Side-chain swaps in a minibinder against a bacterial toxin 28 domain-containing protein

Our target is a bacterial toxin 28 domain-containing protein from Bacillota: MNALENTINDHLTDGDFSGTLRDLQGDPVPNGRGGYFDHLGEMQDSYKSLRKIKKALEGSLKNPNLSDVDRALLQEGLNKANSYINKIEELFDPYGGIN

We start from this minibinder: SDEEALRRLRKELRKIQIKAIKAIKNKDLEGVRKLIHRVIALLRKINKAFKKAKEEDKPDFNEAYREAFKVLKVLNQAFIKFRKLKKAKKAKEN

Predicted structure:
């Protein structure tokens, strides 16, 4: 288990994306306890985590001594990180983009 | 204190509102985009302050939170509109 899988499974569910869209539209979801869910803030944190993971994977892939198996695993992880990064960027694009 | 935190957060929101009125009047797409990011940062700060606040003060932070979301909604509507206008103008020039 690694940081990539934890980020995706814990913070990048369909509910996390729908809640973030609600926030971006100015219509936050009440949490039932007198406040609001912070989907937007959590999505920004997840985006930053994915960007760090992406950079680490890109760095590891520059190692010329990687086995074919290790290279394939690292590339699969990088593709997955990029997929979610792109999904998040597409979510924010109509609303001025994500920093 | 909660009172000092709330005053500072509302002061920042008022600054954003004034700038938003100007940016929208001038159809300043980049200005609107920067203000969207500034409001999003403010929402994070309000949420953090809400979590630390005394229970009796939490409704005041929720009010500030709702006010900031109203500003965000206006800025987002303007961004979508001005972006469409910019794309339409570029297509006409081709």
């Amino acid at each position: 288990m690694n940081a990539l899988e934890n980020t995706i499974n814990d913070h990048l569910t369909d509910g996390d994306f729908s809640g973030t869209l609600r926030d971006l539209q100015g219509d936050p979801v009440p949490n039932g306890r007198g406040g609001y869910f912070d989907h937007l803030g959590e999505m920004q944190d997840s985006y930053k985590s994915l960007r760090k993971i992406k950079k680490a994977l890109e760095g590891s892939l520059k190692n010329p001594n990687l086995s074919d198996v290790d290279r394939a695993l690292l590339q699969e992880g990088l593709n997955k990180a990029n997929s979610y990064i792109n999904k998040i960027e597409e979510l924010f694009d109509p609303y001025g983009g994500i920093n | 204190s909660d009172e000092e935190a709330l005053r500072r957060l509302r002061k920042e929101l008022r600054k954003i509102q004034i700038k938003a009125i100007k940016a929208i009047k001038n159809k300043d797409l980049e200005g609107v985009r920067k203000l969207i990011h500034r409001v999003i940062a403010l929402l994070r700060k309000i949420n953090k302050a809400f979590k630390k606040a005394k229970e009796e003060d939490k409704p005041d932070f929720n009010e500030a939170y709702r006010e900031a979301f109203k500003v965000l909604k206006v800025l987002n509507q303007a961004f979508i509109k001005f972006r469409k206008l910019k794309k339409a103008k570029k297509a006409k020039e081709n």

All the structures and effects that follow are a model's predictions, and none has been verified by experiment.

Design 1. We begin with N47->H + F50->Y on the binder's second helix. N47 hydrogen-bonds to target D38, and F50 rests against target G35. From what the model says, the pair likely enhances binding, so it becomes our baseline. H47 meets D38 without the hydrogen bond, and Y50 only grazes the target loop from R33 to G35. These contacts don't explain the gain.

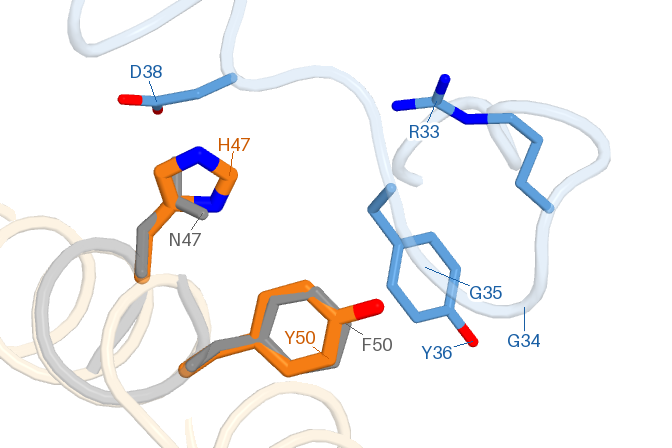
N47->H + F50->Y near target R33 to Y36 and D38, with old side chains gray, new ones orange and target residues blue. Dashes in these pictures mark polar contacts in a single prediction; some don't hold up in repeat predictions, and the text doesn't count them.

Design 2. On the third helix we try Y65->V + L72->Y, where Y65 lies against target Y36 and L72 against target L24. Predicted binding worsens sharply, and the baseline stays. V65 still touches Y36, while Y72 reaches target G26 and bonds to the L24 backbone. But binder N76 loses its own bond to that backbone, and binder I36 leaves target Y95. The bulky tyrosine may disturb its neighbors, though either swap could be responsible.

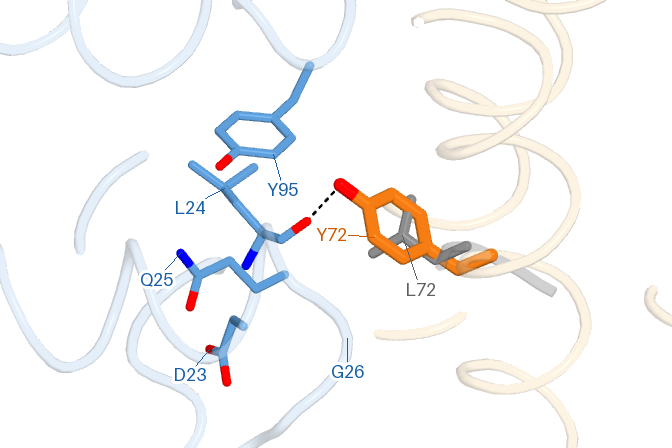
L72->Y beside target D23 to G26 and Y95.

Design 3. Now take I36->T + L72->V, at residues that touch target Y95 and L24 respectively. Introducing the pair is expected to lower binding, so we leave it behind. V72 keeps its contact, but T36 hardly reaches Y95. Both side chains shrink, and they probably bury less nonpolar surface.

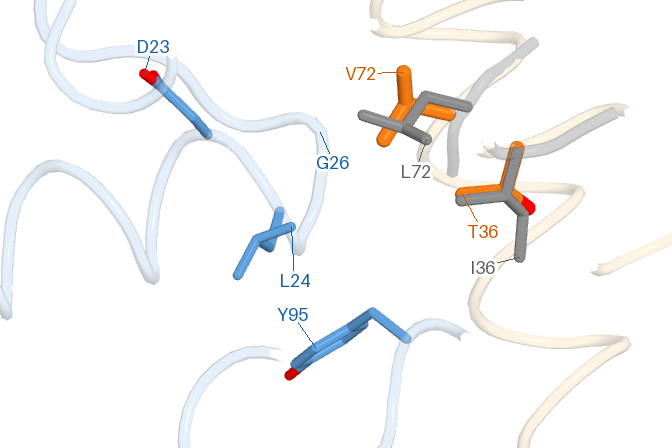
I36->T + L72->V with target D23, L24, G26 and Y95.

Design 4. Next comes I40->K + F79->M. Binder I40 sits against target L40, and F79 covers target P94, Y95 and G96. Compared with the baseline, this binder shows a loss of predicted affinity. K40 finds target F92 and the backbone of Y95 and G97, while M79 only brushes the loop. The new hydrogen bonds may not repay putting a charge in greasy surroundings and giving up a ring.

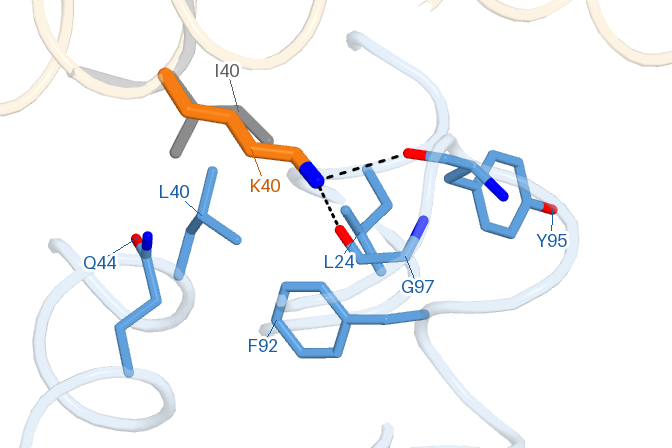
I40->K among target L24, L40, F92, Y95 and G97.

Design 5. Consider R44->K + N62->D. R44 forms salt bridges with target D38 and D45 and bonds to the G41 backbone; N62 bonds to the backbone of target G34. With these swaps built in, the target is predicted to find the binder a far looser partner. The model can't place it reliably, so we have no new contacts to read. Perhaps lysine can't span both acids, or aspartate can't replace asparagine as a hydrogen-bond donor.

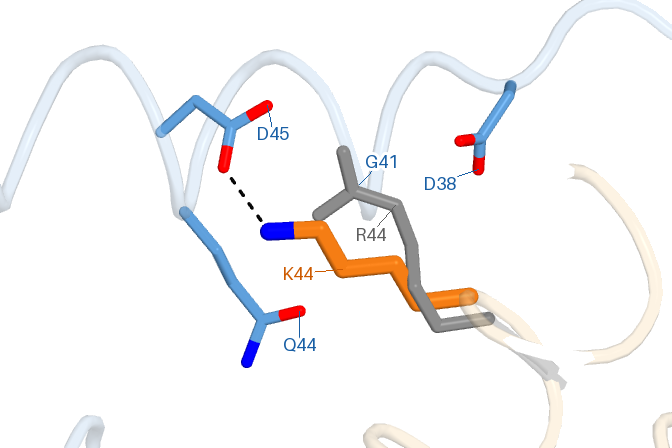
R44->K with target D38, G41, Q44 and D45.

Design 6. We turn to F69->S + F79->L. F69 lies across target D23, G26 and P28, and F79 across target P94 to G96. The computed effect on binding is strongly unfavorable. S69 lets go of D23, L79 keeps only Y95, and binder R83 loses its salt bridge to target D93. Broad rings probably suit these glycine- and proline-bearing loops better than smaller side chains do.

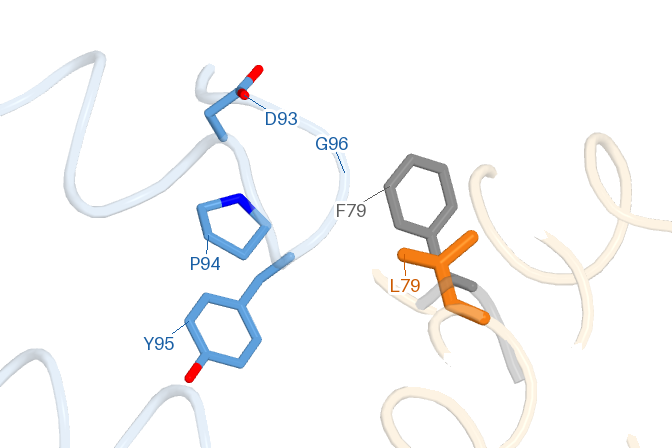
F79->L beside target D93 to G96.

Design 7. Here is a single swap, I40->L, at the residue facing target L40. According to the model, it likely has little effect on binding, and we keep isoleucine. The leucine touches the same target residue, as we might expect from a nonpolar side chain of equal size.

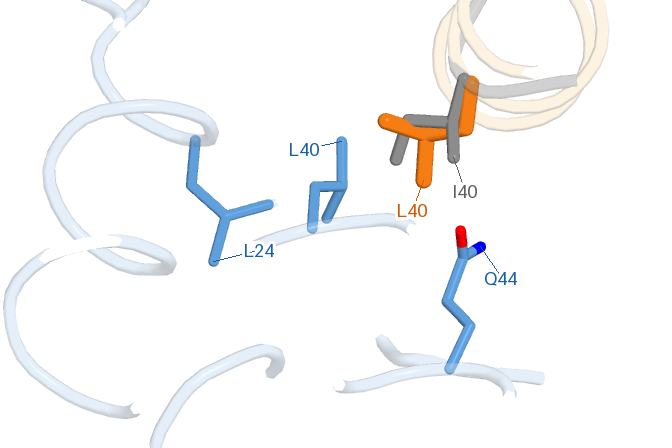
I40->L with target L24, L40 and Q44.

Design 8. Y65->F + F79->M changes the rings that meet target Y36 and the target's P94 to G96 loop. In the model, binding worsens. F65 stays on Y36, but binder R66 loses its hydrogen bond there, and M79 merely skims its loop. Flexible methionine may be a poor substitute for a flat ring, although we haven't isolated it.

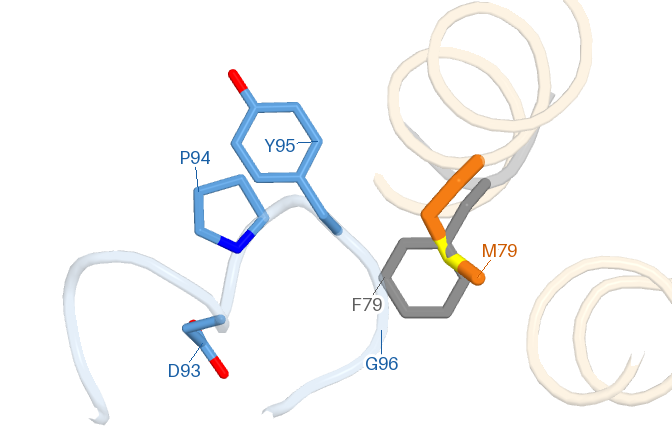
F79->M beside target D93 to G96.

Design 9. In Y65->F + R66->D, both old residues lean on target Y36, and R66 also hydrogen-bonds to it. Making these swaps is predicted to lower binding. F65 keeps its contact, and D66 still forms a hydrogen bond but no longer lies against the ring. Arginine's long side chain may matter here, though the missing hydroxyl at 65 could contribute.

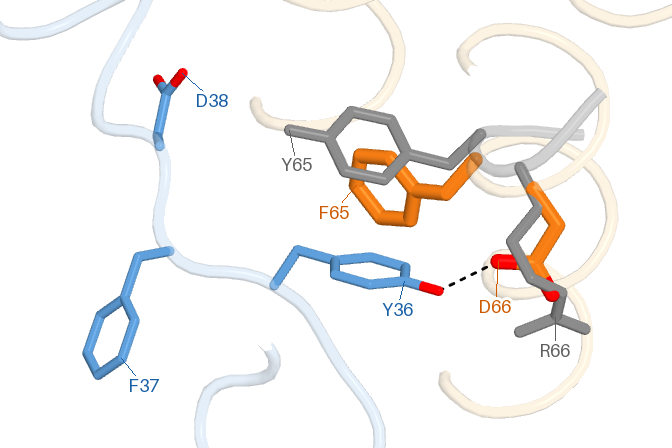
Y65->F + R66->D with target Y36, F37 and D38.

Design 10. Now we try Y65->L + N76->D. Y65 touches target Y36, while N76 touches target Y95 and bonds to the L24 backbone. Against the baseline, this binder shows a gain in computed affinity, and we carry both swaps forward. L65 and D76 stay on their tyrosines, the L24 bond goes, and binder R33 gains a bond to the backbone of target G96. That exchange offers no clear explanation, and we can't credit either swap alone.

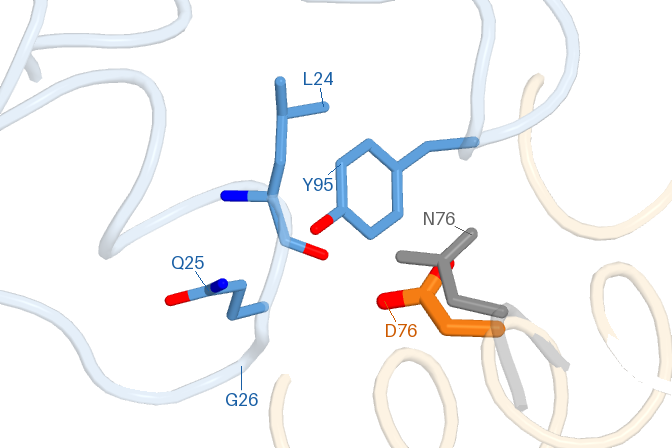
N76->D near target L24, Q25, G26 and Y95.

Design 11. With I40->W, we replace the isoleucine that contacts target L40. Given this swap, the target is expected to find the binder a tighter partner, and this is our new baseline. W40 touches target L24, L40, F92, Y95 and G97. The large ring probably fills a mostly nonpolar hollow that isoleucine and leucine only begin to occupy, outweighing contacts lost by binder I36 and H37.

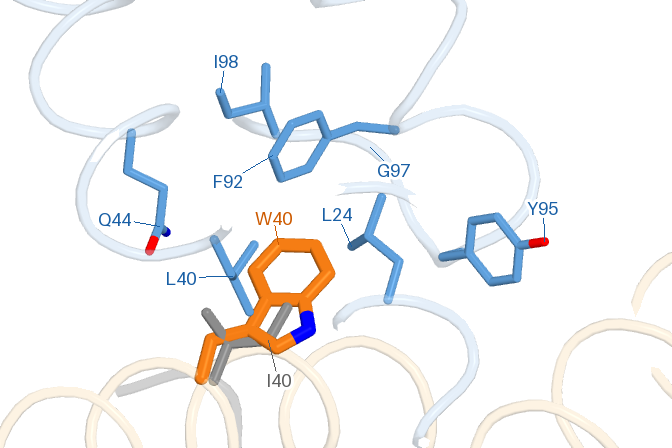
I40->W among target L24, L40, F92, Y95 and G97.

Design 12. F69->N changes the residue spread over target D23, G26 and P28. Its predicted effect on binding is severely unfavorable, so F69 stays. No trustworthy arrangement of the complex emerges. Since this swap stands alone, we can infer that the patch needs something phenylalanine supplies, probably its broad nonpolar face.

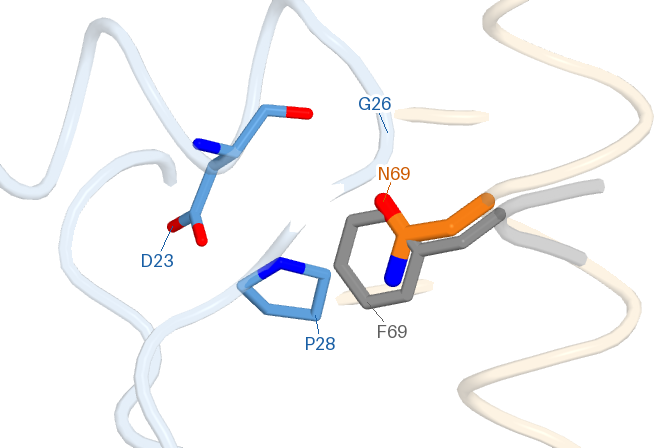
F69->N with target D23, G26 and P28.

Design 13. F79->Y adds a hydroxyl to the ring on target P94, Y95 and G96. The model suggests that binding is essentially unaffected, and we retain F79. Y79 covers the same residues, which suggests that the ring does the work and the hydroxyl is simply tolerated.

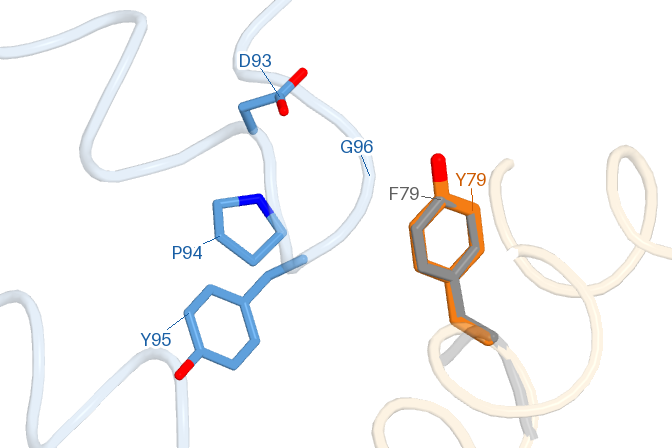
F79->Y beside target D93 to G96.

Design 14. W40->I + H47->N restores two starting residues. W40 spans the target hollow around L40 and F92, and H47 touches target D38. Modelled binding worsens greatly. I40 reaches only target L40, while N47 regains its hydrogen bond to D38. Design 11 points to losing tryptophan as part of the cost; the share due to position 47 remains uncertain.

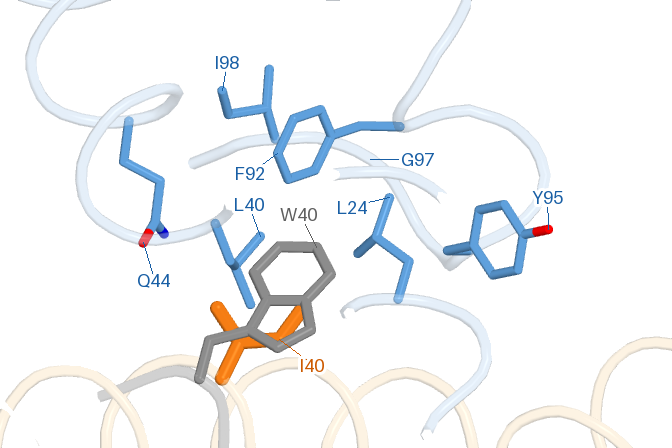
W40->I among target L24, L40, F92, Y95 and G97.

Design 15. Take N62->R, where the asparagine hydrogen-bonds to the backbone of target G34. Introducing arginine is predicted to lower binding steeply, and the model settles on no dependable placement. Together with the aspartate in design 5, this hints that the spot suits a compact, neutral amide.

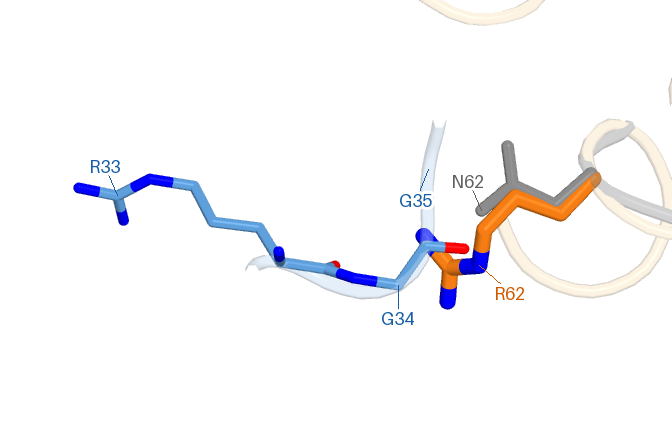
N62->R, laid onto the baseline's pose, near target R33, G34 and G35.

Design 16. In I36->K + R44->K, the old I36 just grazes target Y95, and R44 bridges target D38 and D45. Relative to the baseline, this binder shows a loss of expected affinity. K36 bonds to the Y95 backbone, but binder W40 loses touch with that residue. K44 keeps only the D45 salt bridge and sits near target K48. Weaker charge pairing and a disturbed tryptophan are both plausible causes.

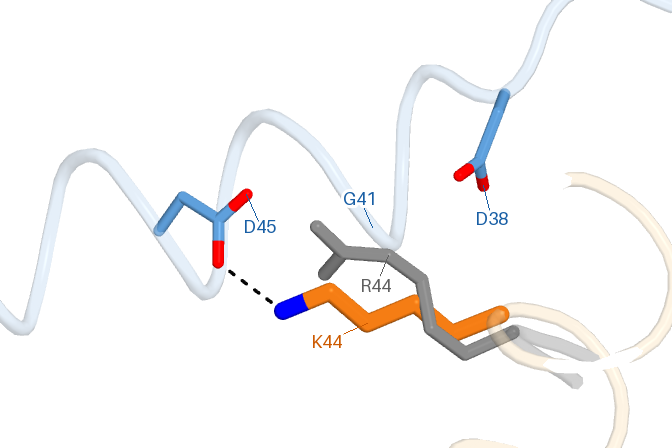
R44->K with target D38, G41 and D45.

Our best binder is therefore design 11, which carries I40->W + N47->H + F50->Y + Y65->L + N76->D. Its interface is modelled with confidence, and it is predicted to bind far better than the start.

Here is its sequence: SDEEALRRLRKELRKIQIKAIKAIKNKDLEGVRKLIHRVWALLRKIHKAYKKAKEEDKPDFNEALREAFKVLKVLDQAFIKFRKLKKAKKAKEN

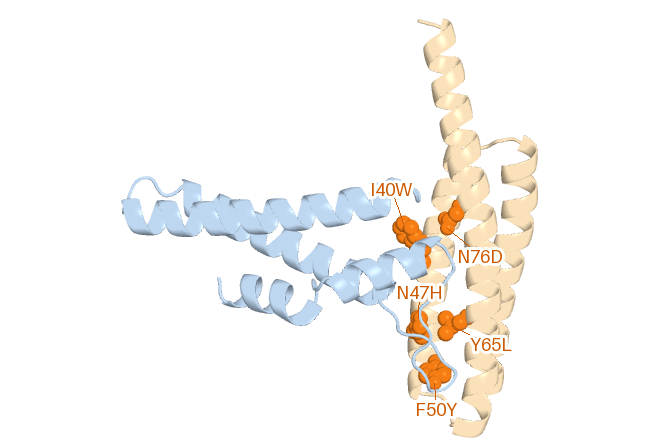
The whole final complex, with the target pale blue, the binder pale orange and side chains that differ from the start as orange spheres.

So what does this target want? The predictions favor aromatic side chains at three binder positions: tryptophan at 40 for the nonpolar hollow, phenylalanine at 69 over target G26 and P28, and phenylalanine or tyrosine at 79 over target P94 to G96. Around these, they favor keeping binder N62 for the target backbone, R44 for the two aspartates, and R66 for target Y36. Binder H47 with Y50, and L65 with D76, are supported only as pairs.

The predictions argue most clearly against a small polar residue at 69 or arginine at 62. On the weaker evidence of paired swaps, they also discourage aspartate at 62, lysine at 40 or 44, removing the ring at 79, and replacing the nonpolar I36 and L72.